User: The target is a bacterial cyclic nucleotide-binding domain-containing protein: MEIIERTEEIKEKVKNTGIFKYIPEEDFKAVEKFINIIRFRKGETVISEGEITGGMFMVMKGKVEVIKNNVKIAELEEGEIFGESDILLNRNASATIKSAEDDTQIIYIIRGGIENLEKSNPSFTTIFYKNIAKTALTRLINLDKEYVKIMEKFQEMKQKEELSKLREKIFKSKE
The starting binder is a nanobody: DVQLQASGGGSVQAGGSLRLSCVASQNILYLNAMGWYRQVPGSQRERVALILNLLAFYAGSVEGRFTISRDNAKNSIYLQMNNLKPEDSAVYYCRAYSNEPYWGQGTQVTVSS

Modelled complex:
Amino acid sequence: MEIIERTEEIKEKVKNTGIFKYIPEEDFKAVEKFINIIRFRKGETVISEGEITGGMFMVMKGKVEVIKNNVKIAELEEGEIFGESDILLNRNASATIKSAEDDTQIIYIIRGGIENLEKSNPSFTTIFYKNIAKTALTRLINLDKEYVKIMEKFQEMKQKEELSKLREKIFKSKE
Amino acid sequence: DVQLQASGGGSVQAGGSLRLSCVASQNILYLNAMGWYRQVPGSQRERVALILNLLAFYAGSVEGRFTISRDNAKNSIYLQMNNLKPEDSAVYYCRAYSNEPYWGQGTQVTVSS
Repeated sequence: MEIIERTEEIKEKVKNTGIFKYIPEEDFKAVEKFINIIRFRKGETVISEGEITGGMFMVMKGKVEVIKNNVKIAELEEGEIFGESDILLNRNASATIKSAEDDTQIIYIIRGGIENLEKSNPSFTTIFYKNIAKTALTRLINLDKEYVKIMEKFQEMKQKEELSKLREKIFKSKE
Repeated sequence: DVQLQASGGGSVQAGGSLRLSCVASQNILYLNAMGWYRQVPGSQRERVALILNLLAFYAGSVEGRFTISRDNAKNSIYLQMNNLKPEDSAVYYCRAYSNEPYWGQGTQVTVSS
């Protein structure tokens, strides 16, 4: 992984990524110093489950995988946010995040930078929290769907087990 | 401009420990990425560890053996190097990322068999 320097080209790309598209120019200049861009190779870890991250992340280029208990549970693409549990709930990282592609580029915003924007730009607060709420709700909806699938599979397995026990009982009674 | 002063190098036997320090002239540590690089003669500088706010990243060859940390009150970052190997022998450089890169003076680490 490498730190990408904040050239004018890179700053312009950040301004056109995700929620930053809605931030006025003057406010963006105030937060530039809190923004860091990190480049990853495929398979490199961005966040390990359980770590204190101290900020929020956004995918600027490429894709990351969300891994919990060694199971891939999601992919995040350009403009998508992660690490919000630290900012909102003061909790350690809930999952491991790994780069899914070479040249994946991640924006990292320090907690202090986010707090500064909340104070200096109330319209940012509205956009920021709305996007986080949408992300959390979307993830919850997907989790509910997966839970239903797992419960259906579990009931199918139990039914098959009971049928196997019945077949065994019948087979033994004939001999 | 940011000025960086690295120190703490020396000679140790394999399996030993050293702690490197880097003092910055300005209080920028928690706002910017900082880290440690190392270089052997004839090779490019290789990244050893980076710290950015509370995030720490390590080269695979040192993960589990080296720990980067910072102390904002002292405007300093540290590299705790444990279980040192001869392969860790190099000049170690402190670096800061801002609008442009800043480098400290190197400090020599020598690990003997």
Where do they meet?

Model: All structures and binding effects here are computational judgments, with nothing measured. Numbering runs sequentially along each chain, without an antibody scheme. The binder's CDR2 covers target strand residues I38, F40, F57, Y108 and I110 and the loop at T53 and G54. CDR1 meets target F34 and N36, while all three CDRs reach the target's N-terminal stretch, M1 to R6.

User: The first round is L to F at position 31. Is predicted binding up, down or flat?

Model: Down. Binder L31 rests against target F34 and forms a backbone hydrogen bond to N36. The variant cannot be placed reliably, so its contacts offer no explanation. The starting design remains the running best.

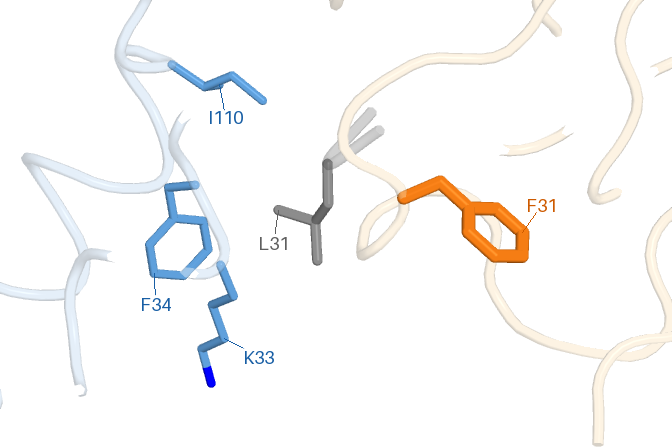
L to F at position 31 is shown near target K33, F34 and I110, with the old side chain gray, the new one orange and target residues blue. Each close-up shows one of several predicted models, with close polar atoms joined by dashes; the text goes by what most predictions agree on, which may be fewer bonds.

User: Does N to L at position 32, with Y to M at position 97, outperform the running best?

Model: No, it is predicted to underperform. Binder N32 hydrogen-bonds to target R6, whereas leucine's side chain cannot and finds no lasting partner. In CDR3, M97 touches target I3 as tyrosine does. The lost polar contact is a plausible cause, though neither edit is isolated.

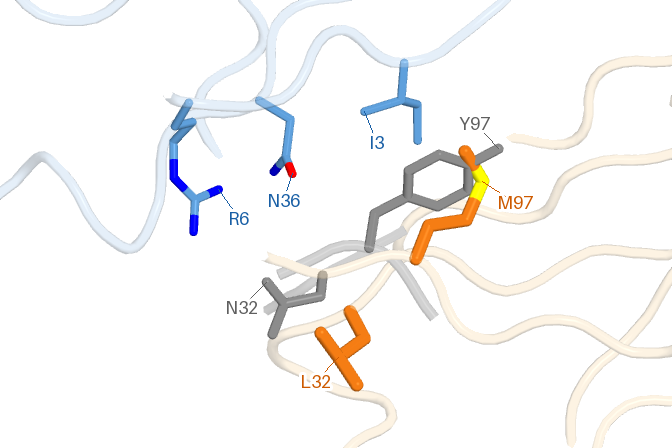
N to L at position 32 and Y to M at position 97 appear with target I3, R6 and N36.

User: Is F to M at position 57, with Y to V at position 97, an upgrade?

Model: No, it's a large predicted downgrade. Binder F57 lies against target M1, I38 and F40, and binder Y97 against target I3. Removing both rings may strip away useful nonpolar surface, but the variant has no dependable modelled arrangement to confirm that.

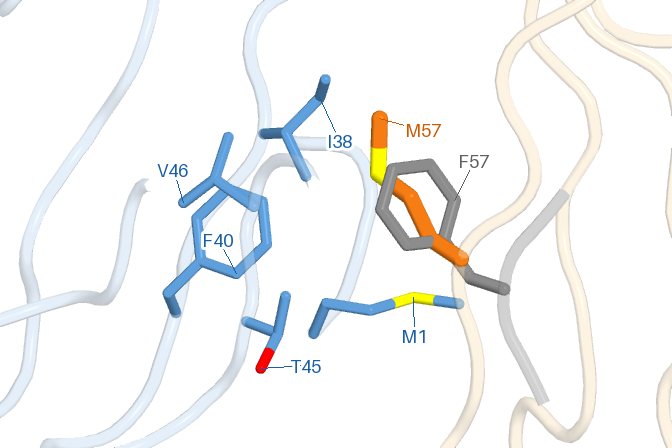
F to M at position 57 appears with target M1, I38 and F40.

User: Does L to T at position 31, with L to F at position 52, improve or worsen binding?

Model: It worsens predicted binding greatly. Binder L31 contacts target F34, and binder L52 nestles among target N36, I38 and Y108. Threonine offers less hydrophobic surface and phenylalanine may crowd the strands. Either could matter, and the variant's placement is uncertain.

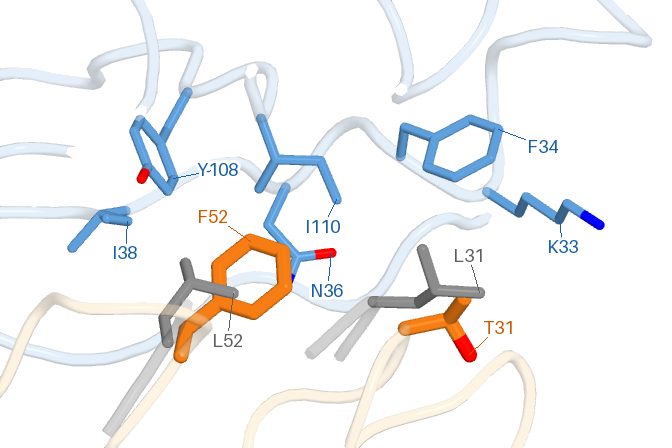
L to T at position 31 and L to F at position 52 appear with target F34, N36, I38 and Y108.

User: Is N to S at position 53 likely to be harmful?

Model: Yes, it is predicted to harm binding. Binder N53 hydrogen-bonds to target Y108 and the G54 backbone, and leans on Y108 and I110. Serine keeps only the packing against Y108, and binder L54 loses touch with target G54. Serine is probably too short to bridge strand and loop as the amide does.

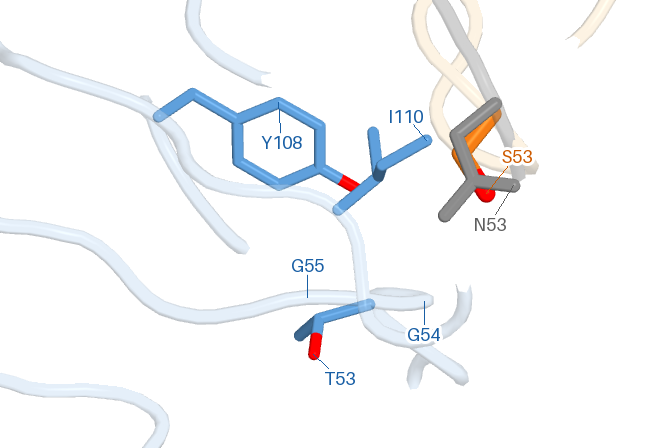
N to S at position 53 appears with target G54, Y108 and I110.

User: Up, down or flat after Y to F at position 30 and L to I at position 50?

Model: Flat, by prediction. Binder Y30 only grazes target I110, and F30 makes no consistent contact. Leucine and isoleucine at binder position 50 both cover target M1 and I3, so these conservative edits seem to disturb little. The starting design is kept.

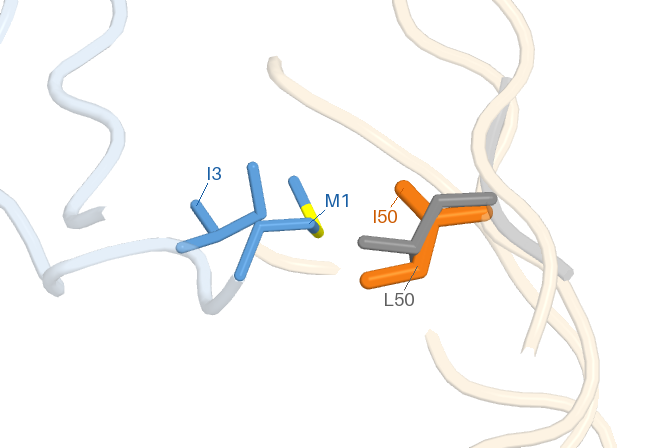
L to I at position 50 appears with target M1 and I3.

User: Does L to Y at position 31, with L to Q at position 54, outperform the running best?

Model: Yes, it is predicted to outperform, and both edits carry forward. Binder Y31 keeps the contacts with target F34 and N36 and adds a hydrogen bond to N116. Its hydroxyl might explain the contrast with phenylalanine. Binder Q54 spreads along target I52, T53 and G54, where leucine meets only G54, and framework R47 gains contact with target E2. The credit cannot be divided between the edits.

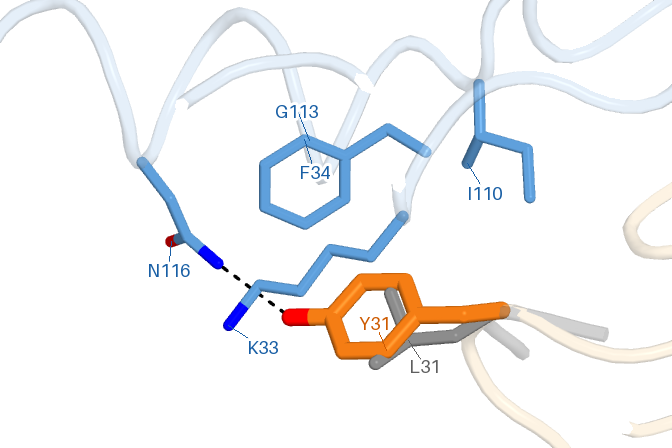
L to Y at position 31 appears with target F34, G113 and N116.

User: Is Y to E at position 30, with L to Y at position 55, an upgrade?

Model: Yes, a large predicted upgrade, and it becomes the running best. Binder L55 touches target T53, F57 and Y108. Tyrosine gives up T53, adds M1 and I38, and hydrogen-bonds to the target's V46 backbone, apparently suiting a hydrophobic patch with a polar edge.

Binder E30 merely brushes the target. Nearby, binder Y31 gains target G112 and G113, and binder N32 bonds to the target's K33 backbone, while binder A33 and R47 lose N-terminal contacts. Y55 looks like the main contributor, but this round does not isolate it.

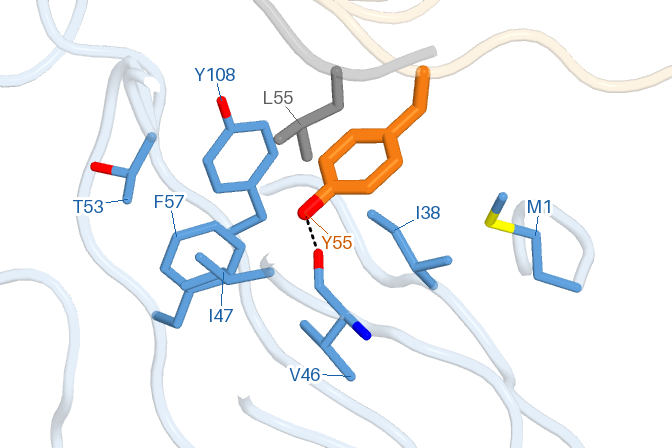
L to Y at position 55 appears with target M1, I38, V46, F57 and Y108.

User: Can you tell me whether F to D at position 57 improves or worsens binding?

Model: It improves computed binding, so D57 joins the running best. By now, binder F57 contacts target M1, E2, I3 and I38. Aspartate lets go of I38, keeps the rest and hydrogen-bonds to the I3 backbone. Securing that backbone with an acceptor seems worth more here than the ring's bulk.

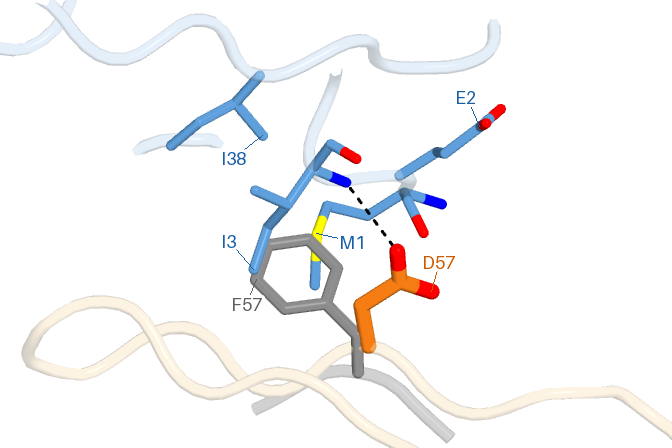
F to D at position 57 appears with target M1, E2, I3 and I38.

User: Is Y to L at position 31, with Y to N at position 55, likely to be harmful?

Model: Yes, the predicted harm is severe. No trustworthy complex emerges. Leucine lacks the hydroxyl that can reach target N116, and asparagine is probably too small to span target M1, I38, F57 and Y108. The starting design accommodates L31, which casts more suspicion on N55 without proving it responsible.

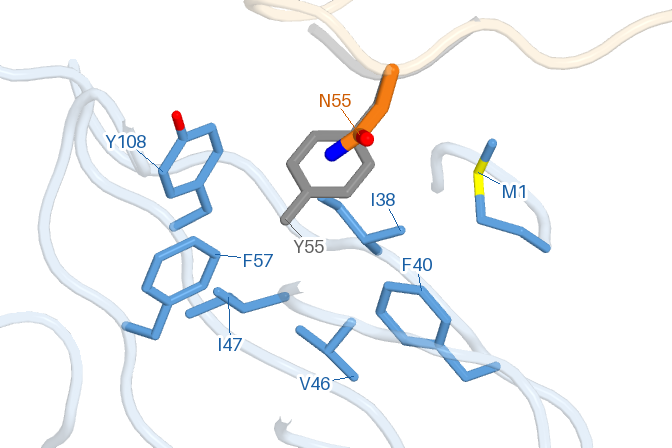
Y to N at position 55 is overlaid on the earlier design's pose, with target M1, I38, V46, F57 and Y108.

User: Up, down or flat for L to F at position 52 alone?

Model: Far down, in the prediction. Binder L52 now sits among target I3, N36, I38, Y108 and I110. The variant has no reliable docking position, but a rigid ring plausibly overfills this space. This edit may therefore also account for much of its earlier result alongside T31.

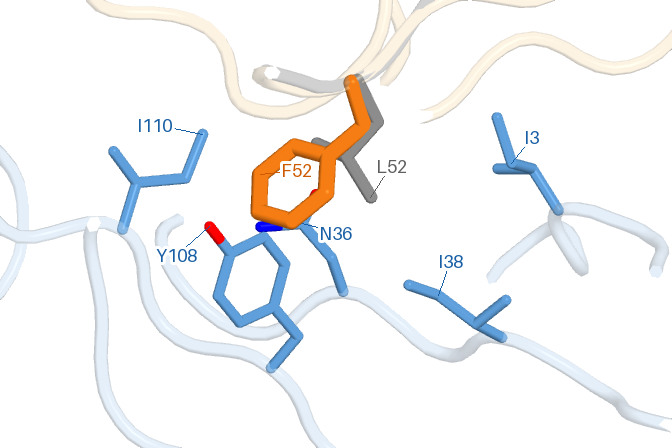
L to F at position 52 is overlaid on the earlier design's pose, with target I3, N36, I38, Y108 and I110.

User: Does E to I at position 30, with Y to K at position 31, outperform the running best?

Model: No, it is predicted to underperform badly. Binder I30 gains a backbone hydrogen bond with target G112, which E30 only skims. However, binder K31 hardly engages target F34, G112, G113 or N116, all partners of tyrosine, and the bond to N36 disappears. Binder N32 loses its hydrogen bonds too, and R47 its salt bridge to target E2. Flexible, charged lysine probably replaces the ring poorly, though I30 may contribute.

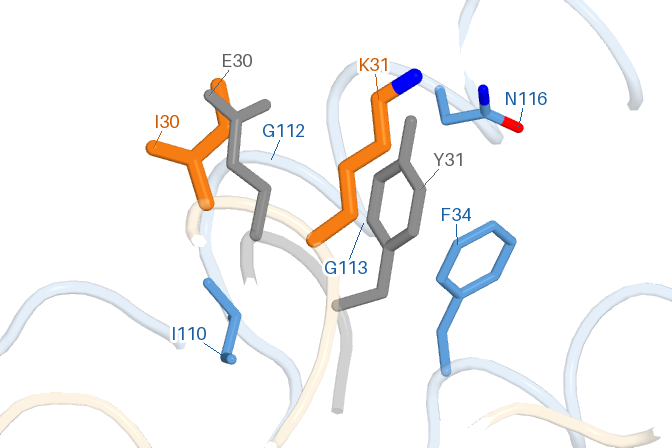
E to I at position 30 and Y to K at position 31 appear with target F34, G112, G113 and N116.

User: Is N to H at position 32, with N to S at position 99, an upgrade?

Model: No, it's a steep computed downgrade. Binder H32 preserves asparagine's hydrogen bonds to target N36 and the K33 backbone, and adds contact with F34. Binder S99 largely withdraws from target K33, where N99 rests, while binder Y97 gains a backbone bond to target R6. These contacts do not explain so large a drop.

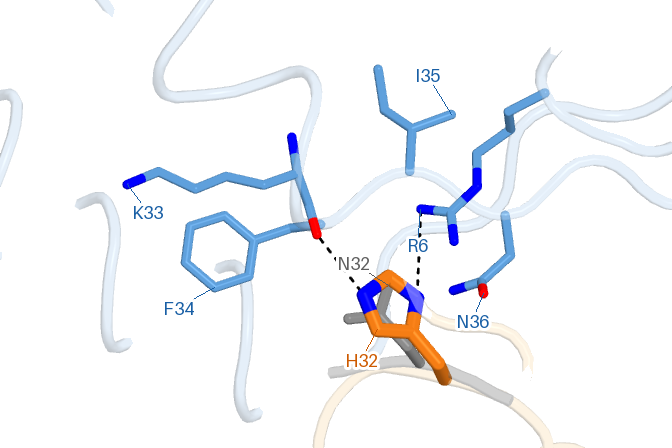
N to H at position 32 appears with target K33, F34 and N36.

User: Does L to I at position 52, with Q to I at position 54, improve or worsen binding?

Model: It worsens modelled binding. Binder I52 keeps most of leucine's neighbours but loses target I38. Binder I54 touches target T53 without glutamine's hydrogen bonds to Y108 and the T53 backbone. Altered branching, lost polarity or both could be responsible.

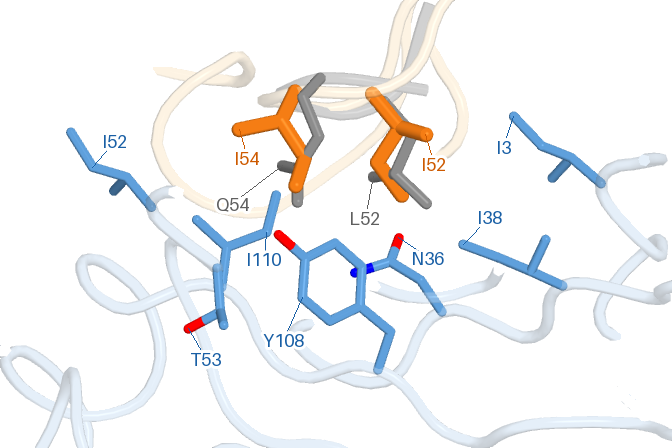
L to I at position 52 and Q to I at position 54 appear with target I38, T53 and Y108.

User: Is Y to E at position 97, with N to R at position 99, likely to be harmful?

Model: No, it is predicted to be neutral, and the running best stands. Binder E97 forms a salt bridge with target R6, which tyrosine scarcely reaches. Binder R99 keeps contact with target K33 and bonds to the K29 backbone. Meanwhile, binder Y31 loses its bond to target N116, and binder R47 its salt bridge to target E2, so gains and losses may cancel.

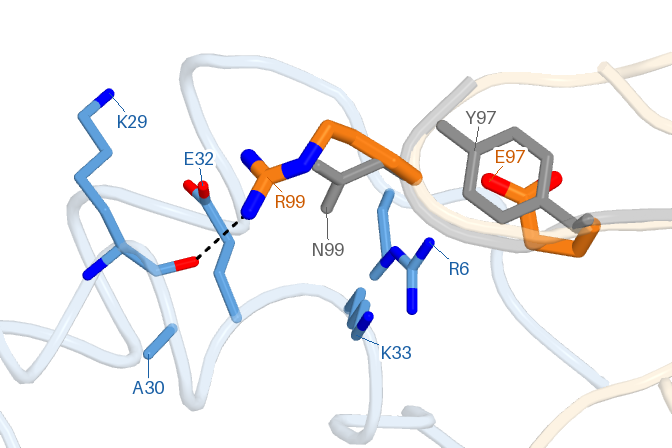
Y to E at position 97 and N to R at position 99 appear with target R6, K29 and K33.

User: Which design is best overall?

Model: The one carrying E30, Y31, Q54, Y55 and D57, predicted to bind far better than the start, with a confidently modelled interface: DVQLQASGGGSVQAGGSLRLSCVASQNILEYNAMGWYRQVPGSQRERVALILNQYADYAGSVEGRFTISRDNAKNSIYLQMNNLKPEDSAVYYCRAYSNEPYWGQGTQVTVSS

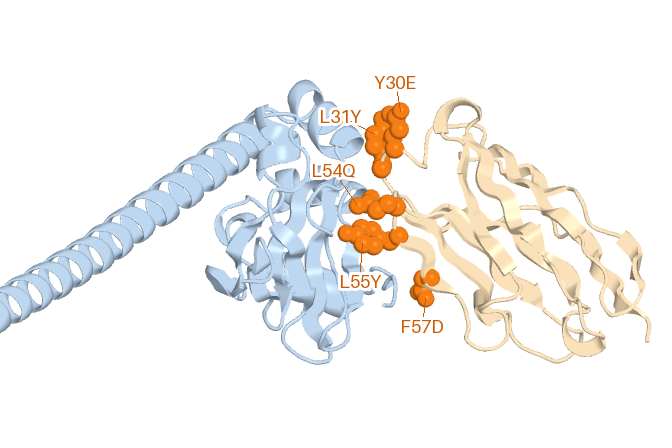
The whole final complex shows the target in pale blue and the binder in pale orange, with side chains that differ from the start as orange spheres.

User: What does this target want from a binder?

Model: The predictions favor a closely fitted hydrophobic centre surrounded by hydrogen bonds. CDR2 carries much of it: leucine at 52 against target I38, Y108 and I110, tyrosine at 55 reaching target F57 and the V46 backbone, amides at 53 and 54 bonding to target Y108 and the adjacent loop, and aspartate at 57 holding the target's I3 backbone. In CDR1, they favor tyrosine at 31 between target F34 and N116, and asparagine at 32 beside target K33 and N36. Binder R47 and R95 supply positive partners for target E2 and E5.

Single edits argue against phenylalanine at 31 or 52 and serine at 53. Paired edits suggest, less directly, avoiding lysine at 31, leucine or histidine at 32, isoleucine at 52 or 54, and asparagine at 55. Added contacts alone do not ensure better predicted binding, so weigh each against what it displaces.